User: Which surface does this antibody Fv cover on its target, an RWD domain-containing protein from Entamoeba?

Target: MSVKKPRFAVLLEDCENGQHGNLTFVSYFLQNEDDTSLSNWNGEFLFKDGSSLSFTVKCPEQYPAEVPEVTFKKVPRCTSKIQFNRNTISPVCQICKDWLNIDYNKRNLDALFTLIHDNLK

Starting Fv: VH: QVQLVQSGAEMKKPGASVKVSCKASGYTSTYNDLHWVRQAPGQGLEWMGWIFLARDTANYAQKFQDWVTMTRDTSINTAYMELRLRSDDTAVYYCARDMGPSSRGGKNDWGQGTLVTVSS VL: DIQMTQSPSFLSASVGDRVTITCRASQGIIFYGAWYQQKPGKAPKLLIYAARRLQRGVPSRFGGSGSGTEFTLTISSLQPEDFATYYCQQAVGGSVTFGPGTKVEIK

Modelled complex:
């Protein structure tokens, strides 16, 4: 059994991953670079046609045991695996369940955004 | 307002090392990278690597992998680039900081540059 | 590593001209492109980041466009102070490459 990463260690890795542009289809960053909680993020999905789709993320106190809250500026077209409560992805939708099934120490924002991106139309 | 102030010019011989400092003043976040970029006289810009300031994690350009070491001391807001010098390493060495991931690699703050001259 | 080319290498133009400089990458860099202006003896100055976004304090005559492997810097009406060398940059995956530069001279 592997030791579970502390919340702050996961969020610090999220900062590194966002900083270095590891995913070419999404960009994400802290809403305020002074925010030492590392919990509040802005981002946008980037599409080949040059369009983009803006969102915010709130990482809950129990992150990564609980899925981050992702809120879109404008609700996108997506598969049935993503369901929205107003502009926020419902935490009980299939992509959130899929994310929670990822090995605890591999749950991060890159993995979440990959699952979301794979389900945008 | 961030200012990056670098150490002064150096004259060195091949085989010696140089350690250039870059001190940040004003506001600085550690949740971003500090980059080192050099420019030989009359030449273009050459990226050497970055260090992620919140963690002692560095990534070097392949050309410099065995020659450069980047470190930092967050207690004094200072980063360092140490290079083992060869005769063709005469250049101005810059430190540069991006705005974080929102800039997507855009470097908005640059040090004044440090001339390192390598002569035999 | 991503390879970068830049064209033209050298450009001579008159005040008021529209100038376009093109950068090409060996693979996609969509929102990780940047443009810098450098004058002799000075550090580079960021003009455009995220391929298209104008840095604060940069005159509106500068613009960035493009996507994928090609992006451009446009100066809509060249001014005498725009004499400089211009560099493009990519930063995908935490690795940085600069283009070889375009020297712009004012006639």
């Amino acid at each position: 059994m592997s030791v579970k990463k502390p919340r702050f260690a996961v969020l610090l890795e999220d900062c590194e991953n966002g900083q270095h542009g590891n995913l070419t289809f999404v960009s994400y960053f802290l809403q305020n670079e002074d925010d030492t909680s590392l919990s509040n993020w802005n981002g946008e999905f980037l599409f080949k046609d040059g369009s983009s789709l803006s969102f915010t993320v709130k990482c809950p106190e129990q992150y990564p045991a609980e899925v981050p809250e992702v809120t879109f500026k404008k609700v996108p077209r997506c598969t049935s695996k993503i369901q929205f409560n107003r502009n926020t992805i419902s935490p009980v939708c299939q992509i959130c369940k899929d994310w929670l099934n990822i090995d605890y120490n591999k749950r991060n924002l890159d993995a979440l955004f990959t699952l979301i991106h794979d389900n945008l139309k | 307002q961030v200012q990056l102030v670098q150490s002064g010019a150096e004259m060195k011989k091949p085989g010696a090392s140089v350690k250039v400092s870059c001190k940040a003043s004003g506001y600085t976040s550690t949740y971003n990278d500090l980059h080192w970029v050099r420019q030989a006289p009359g030449q273009g810009l050459e990226w050497m690597g970055w260090i992620f300031l919140a963690r002692d994690t560095a990534n070097y350009a392949q050309k410099f992998q065995d020659w450069v070491t980047m470190t930092r001391d967050t207690s004094i807001n200072t980063a360092y680039m140490e290079l083992r010098l060869r005769s063709d390493d005469t250049a101005v060495y810059y430190c540069a900081r991006d705005m974080g991931p929102s800039s997507r690699g855009g470097k908005n703050d640059w040090g004044q540059g440090t001339l390192v001259t390598v002569s035999s | 590593d991503i390879q970068m080319t830049q064209s033209p290498s050298f450009l001579s133009a008159s005040v008021g001209d529209r100038v376009t400089i093109t950068c090409r990458a060996s693979q996609g860099i969509i929102f990780y492109g940047a443009w810098y202006q450098q004058k002799p003896g000075k550090a580079p100055k960021l003009l455009i980041y995220a391929a298209r976004r104008l840095q604060r304090g940069v005159p509106s005559r500068f613009g960035g466009s493009g996507s994928g492997t090609e992006f451009t810097l446009t100066i809509s009406s060249l001014q005498p102070e725009d004499f400089a060398t211009y560099y493009c940059q990519q930063a995908v995956g935490g690795s940085v490459t600069f283009g070889p530069g375009t020297k712009v001279e004012i006639k």

Advisor: The heavy chain covers a helical stretch from L12 to H20 and reaches the loop bearing E33. Its CDR-H3 and the light chain lie against strands carrying S27, F29, E44 and L46. Binder residues take H: or L: for heavy or light, target residues have no prefix, and numbering is sequential along each chain rather than by an antibody scheme. All structures and outcomes here are model predictions, untested by experiment.

User: What does H:T57->I do? This CDR-H2 threonine only grazes E16.

Advisor: It ranks lower than the start, which remains the working design. The complex cannot be placed reliably, so contacts offer no explanation.

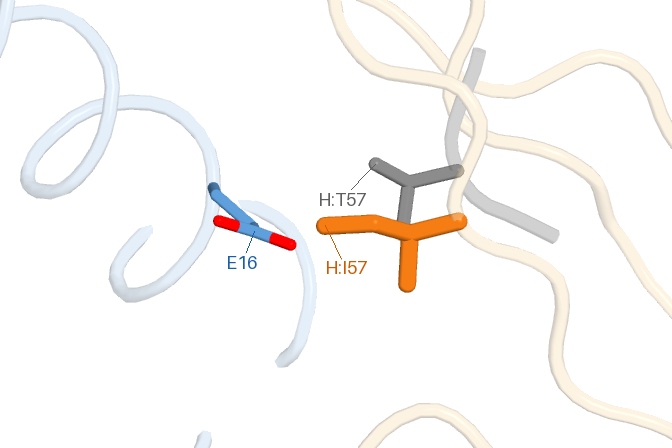
H:T57->I near E16, with the old side chain gray, the new one orange and target residues blue. The close-ups each come from a single predicted structure, whose polar contacts are dashed; only those that persist from model to model count as bonds in the text.

User: And L:F31->L + L:A91->L? The CDR-L1 phenylalanine rests on L46, and the CDR-L3 alanine brushes H20.

Advisor: The pair ranks about level and is set aside. L:L31 meets V26, S27 and L46, and L:L91 packs against H20, but H:R104 loses S27. Gains and losses may cancel.

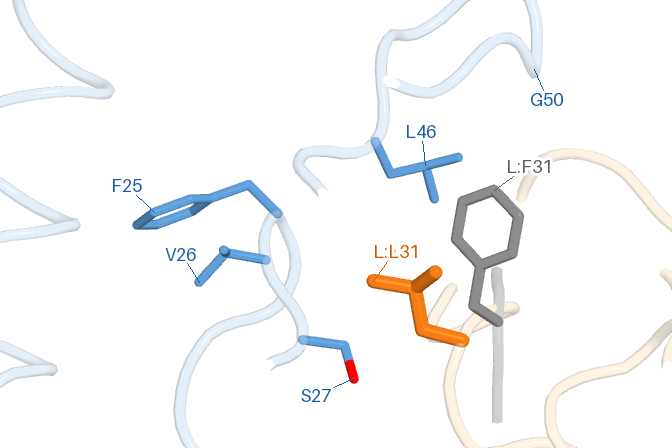
L:F31->L with F25, V26, S27, L46 and G50.

User: Next is H:Y31->I + H:D98->L. The CDR-H1 tyrosine lies against L12 and L38, while the CDR-H3 aspartate hydrogen-bonds to Q19.

Advisor: Predicted binding is essentially unchanged, so the start stays. The pose shifts: H:I31 touches E33 and bonds to Q19 through its backbone, while H:L98 has no lasting contact. H:R55 gains a salt bridge to E13, perhaps offsetting the one H:R104 loses with E44.

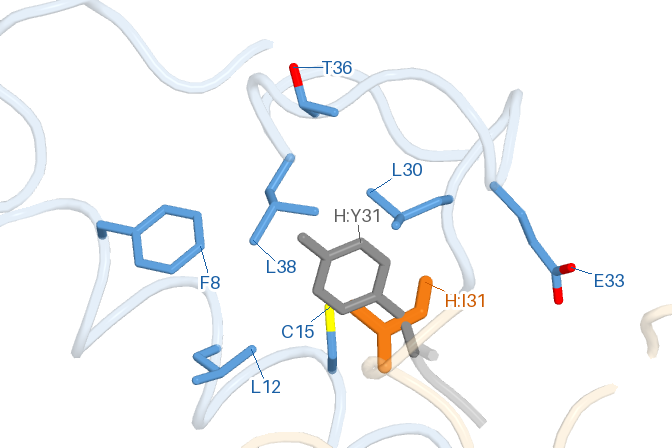
H:Y31->I with F8, L12, C15, L30, E33, T36 and L38.

User: What about H:P101->N, where the CDR-H3 proline sits against G18, Q19 and F29?

Advisor: This is predicted to bind better and becomes the working design. The asparagine only skims Q19, Y28, F29, L30 and E33, and L:G93 loses its backbone bond to G21, so contacts do not explain the gain. Removing proline's ring may let the loop settle more comfortably.

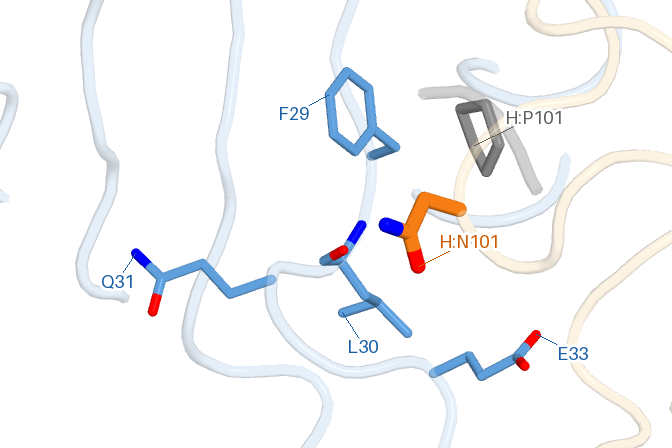
H:P101->N with F29, L30, Q31 and E33, the old binder overlaid on the new pose.

User: H:S29 in CDR-H1 hydrogen-bonds to the backbone of E33. How does H:S29->R fare?

Advisor: It is expected to reduce affinity and is dropped. Arginine packs against E33 and forms a salt bridge, but the backbone bond goes, as does H:S102's contact with F29. An exposed charge pair may not repay the cost of accommodating so long a side chain.

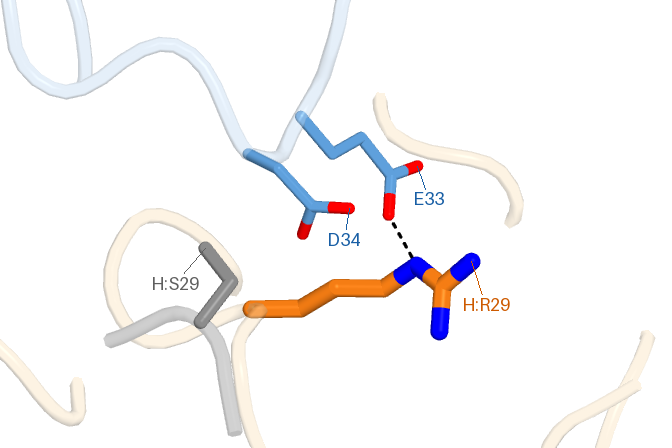
H:S29->R beside E33 and D34.

User: Consider H:R55->N + L:Y32->N. The CDR-H2 arginine touches L12 and pairs with E16; the CDR-L1 tyrosine now has no stable contact.

Advisor: The pair is inferior by the score and is discarded. H:N55 hardly reaches L12 or E16, and L:N32 makes no lasting contact. Losing arginine's charge and reach is a plausible cause, though neither substitution is isolated.

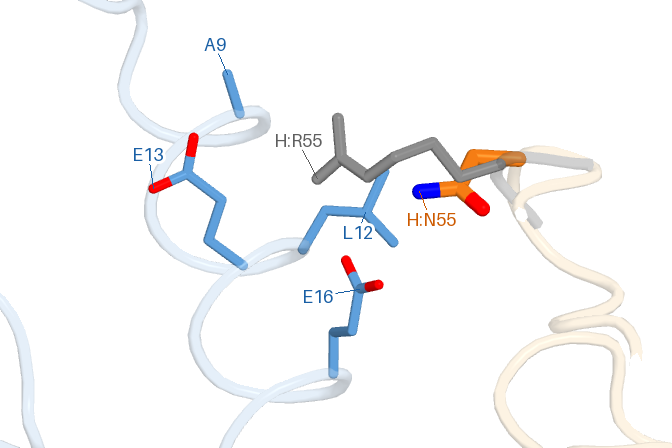
H:R55->N with A9, L12, E13 and E16.

User: What follows from H:S29->L + H:G100->F? The serine bonds to E33's backbone, and the CDR-H3 glycine brushes Q19 and E33.

Advisor: The ranking hardly moves, and the working design stands. H:L29 loses hold of the target, while H:F100 packs against F29, H:A54 meets L12 and H:Y31 gains a backbone bond to Q19. These additions may compensate for the serine's bond.

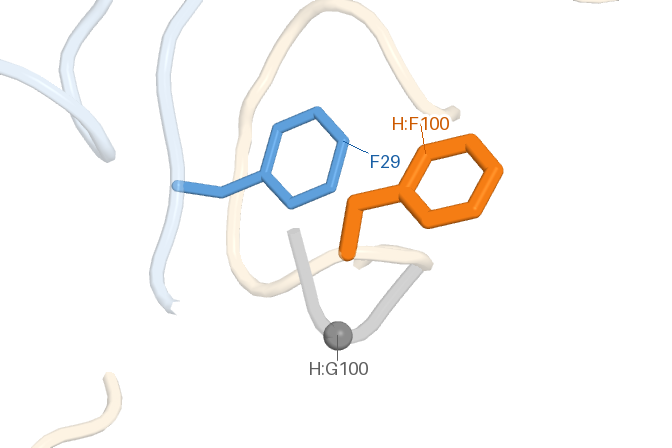
H:G100->F beside F29, the old binder overlaid on the new pose.

User: And H:F52->H + H:S103->T? The CDR-H2 phenylalanine covers L12, C15 and E16, and the CDR-H3 serine touches Q19.

Advisor: This step ranks far lower and is not kept. No dependable pose emerges. A more polar ring might suit that helix face poorly, but the threonine could also contribute.

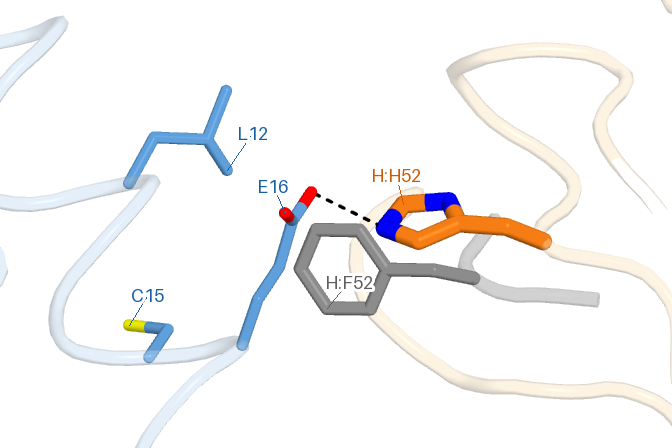
H:F52->H with L12, C15 and E16.

User: What does H:F52->N do alone, at that same contact with L12, C15 and E16?

Advisor: It is predicted to bind much worse, so phenylalanine stays. Asparagine keeps no steady contact, and H:S29 loses its bond to E33, although L:I30 reaches L46. A small polar amide probably cannot replace a broad nonpolar ring against the helix.

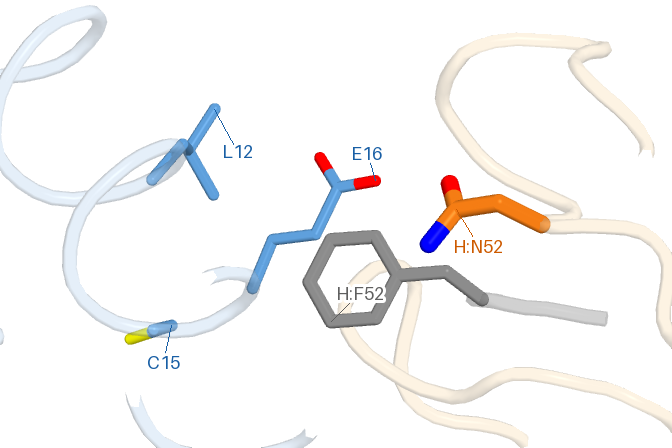
H:F52->N with L12, C15 and E16.

User: Then H:D33->E + H:F52->Y? The CDR-H1 aspartate lies on Q19 and hydrogen-bonds to H20, and the phenylalanine has the same helix contacts.

Advisor: Together they are predicted to weaken binding and are left out. The pose moves, with H:E33 bonding to Q19 and H20 but H:Y52 only grazing E16. CDR-H3 gains hydrogen bonds to L30 and E33, while the salt bridges of H:R97 with E33 and L:R53 with E44 disappear. Either the added hydroxyl or the longer acid could be displacing the binder.

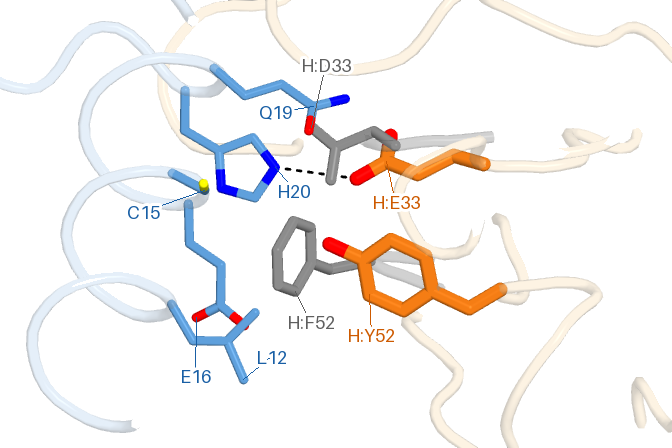
H:D33->E + H:F52->Y with L12, C15, E16, Q19 and H20.

User: How about H:D98->N + L:Y32->F? The aspartate now just brushes Q19, and the tyrosine has no stable partner.

Advisor: They are expected to enhance affinity, and both join the working design. L:F32 packs against T24, V26 and S27, while H:N98 lightly touches Q19 and E33. H:S29 adds a backbone bond to D34, H:N101 settles on Q19, and H:R104 replaces H:S102 on F29. Shedding the hydroxyl may help the ring lie on the strand, and removing a negative charge may ease the approach to E33; their shares cannot be separated.

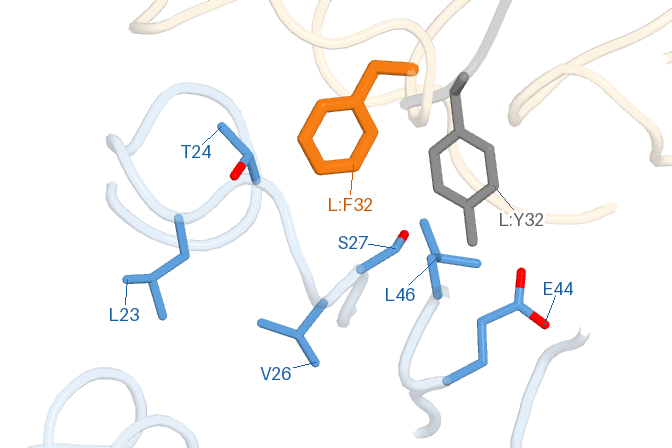
L:Y32->F with L23, T24, V26, S27, E44 and L46.

User: Take H:Y27->P + H:N32->L in CDR-H1. The tyrosine skims E33 and D34, and the asparagine skims Q19 and E33.

Advisor: The pair is far inferior by the score and is abandoned. H:P27 packs against D34 and H:L32 remains marginal, but H:T28 and H:S29 lose hydrogen bonds to D34, and H:F52 loses C15. The original residues may support the loop's shape despite touching little themselves.

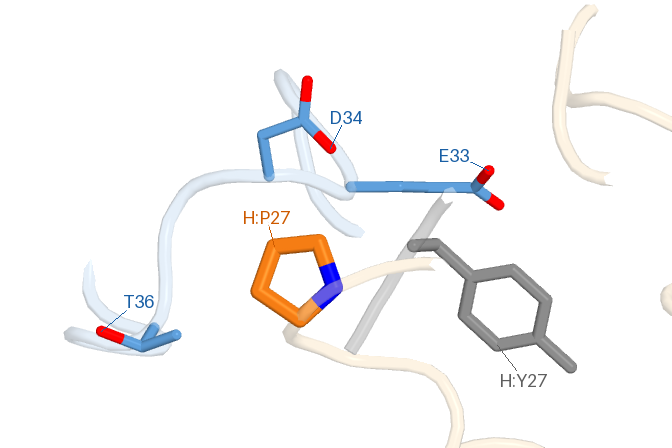
H:Y27->P with E33, D34 and T36, the old binder overlaid on the new pose.

User: And H:Y27->N + H:Y31->I? The first tyrosine skims E33 and D34; the second now lies against F8, L12, C15 and L38.

Advisor: Predicted binding weakens sharply, so both tyrosines stay. The pose shifts, H:N27 only grazes D34, H:I31 has no steady contact, and H:T28 and H:S29 lose bonds to D34 and E33. Since H:Y31->I was tolerated earlier in another combination, losing H:Y27 is a suspect, though the fuller packing of H:Y31 may now matter too.

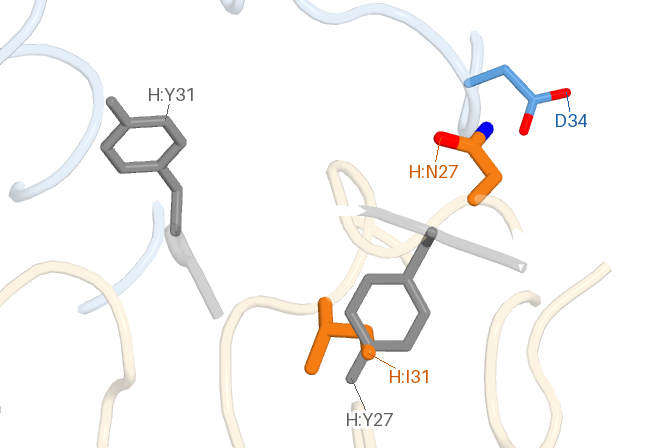
H:Y27->N + H:Y31->I with D34, the old binder overlaid on the new pose.

User: What of H:G100->E? The glycine currently has no consistent target contact.

Advisor: It ranks lower, and glycine is retained. Glutamate packs against Q19 and hydrogen-bonds to it, and H:N98 bonds there too. However, H:D33 loses its backbone bond to Q19, H:N101 its packing there, and L:R52 its contact with G50. Phenylalanine was tolerated here in a pair, so charge near E33 or competition for Q19 seems likelier than size alone.

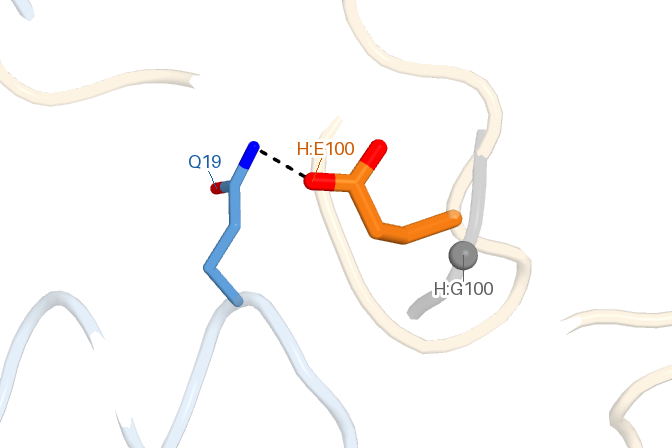
H:G100->E beside Q19.

User: What happens with H:F52->L, given the ring's contacts with L12, C15 and E16?

Advisor: It is expected to reduce affinity greatly and is not adopted. Leucine reaches only E16, and H:T28 and H:S29 lose their bonds to D34 and E33, though H:K107 gains contact with E33. Hydrophobicity alone seems insufficient; the flat ring's shape probably matters.

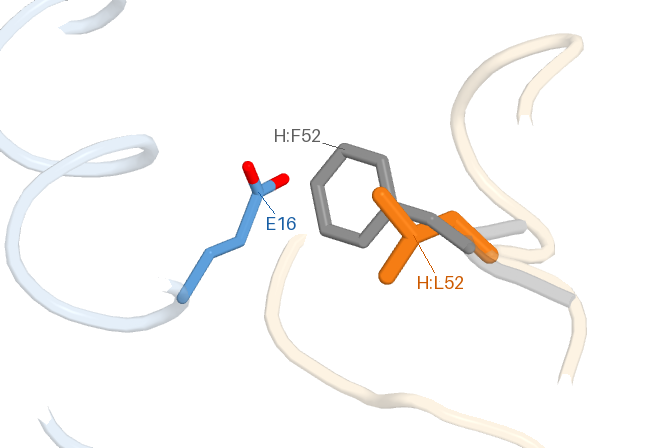
H:F52->L beside E16, the old binder overlaid on the new pose.

User: And H:S103->Y + H:R104->G in CDR-H3? The serine now has no stable contact, and the arginine rests on F29.

Advisor: The pair is predicted to strengthen binding and is carried forward. H:Y103 has no steady partner and H:G104 hardly touches F29, but H:S102 returns to F29 and framework residue L:S67 bonds to K48's backbone. L:F31 loses F47, and L:R53 its bond to S52. The benefit may come indirectly through loop shape, and neither substitution can be credited alone.

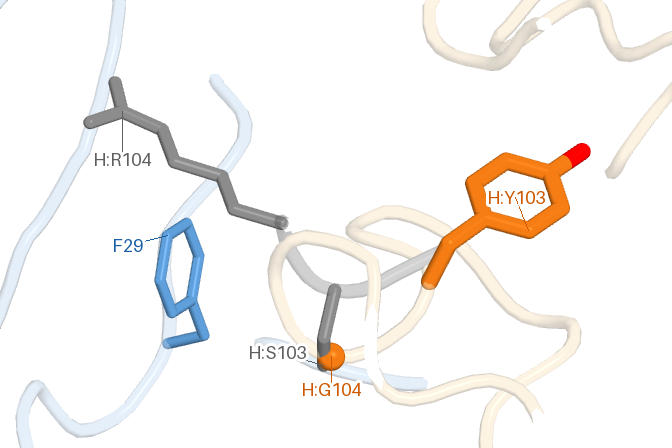
H:S103->Y + H:R104->G with F29, the old binder overlaid on the new pose.

User: Which design is best overall?

Advisor: The one carrying H:D98->N + H:P101->N + H:S103->Y + H:R104->G + L:Y32->F. It ranks far higher than the start, and its interface is modelled with confidence.

Final Fv: VH: QVQLVQSGAEMKKPGASVKVSCKASGYTSTYNDLHWVRQAPGQGLEWMGWIFLARDTANYAQKFQDWVTMTRDTSINTAYMELRLRSDDTAVYYCARNMGNSYGGGKNDWGQGTLVTVSS VL: DIQMTQSPSFLSASVGDRVTITCRASQGIIFFGAWYQQKPGKAPKLLIYAARRLQRGVPSRFGGSGSGTEFTLTISSLQPEDFATYYCQQAVGGSVTFGPGTKVEIK

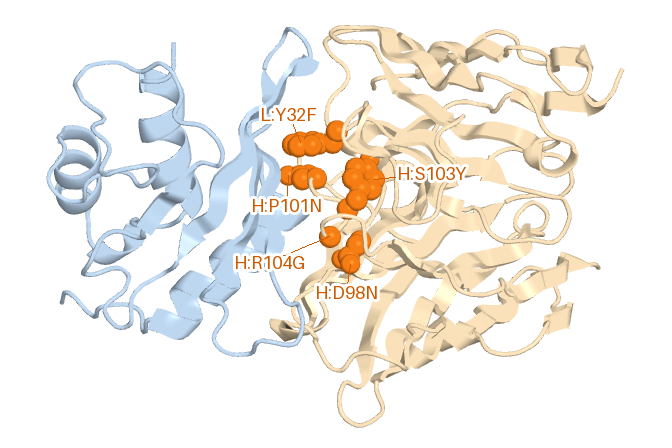
The final complex, with the target pale blue, the binder pale orange and side chains that differ from the start as orange spheres.

User: So what does this target want from a binder?

Advisor: The predictions favor aromatic rings on its helix: H:F52 against L12, C15, E16 and H20, H:Y31 against F8, L12, C15 and L38, and H:W50 on H20. The evidence is strongest for H:F52, where every replacement, alone or paired, ranks lower. On the strands, they favor the nonpolar ring of L:F32 over T24, V26, S27 and L46.

Short polar residues supply hydrogen bonds in the best model: H:D33 and H:N101 around Q19, H20 and G21, and H:T28 and H:S29 at E33 and D34. Arginines meet the acids, H:R55 at E16, H:R97 at E33 and L:R53 at E44. In CDR-H3, the favored combination has neutral H:N98, asparagine rather than proline at H:101, and H:Y103 followed by H:G104.

The predictions argue against isoleucine at H:57, arginine at H:29, glutamate at H:100, and disturbing CDR-H1 around H:Y27. A new contact that displaces existing ones often brings no predicted gain.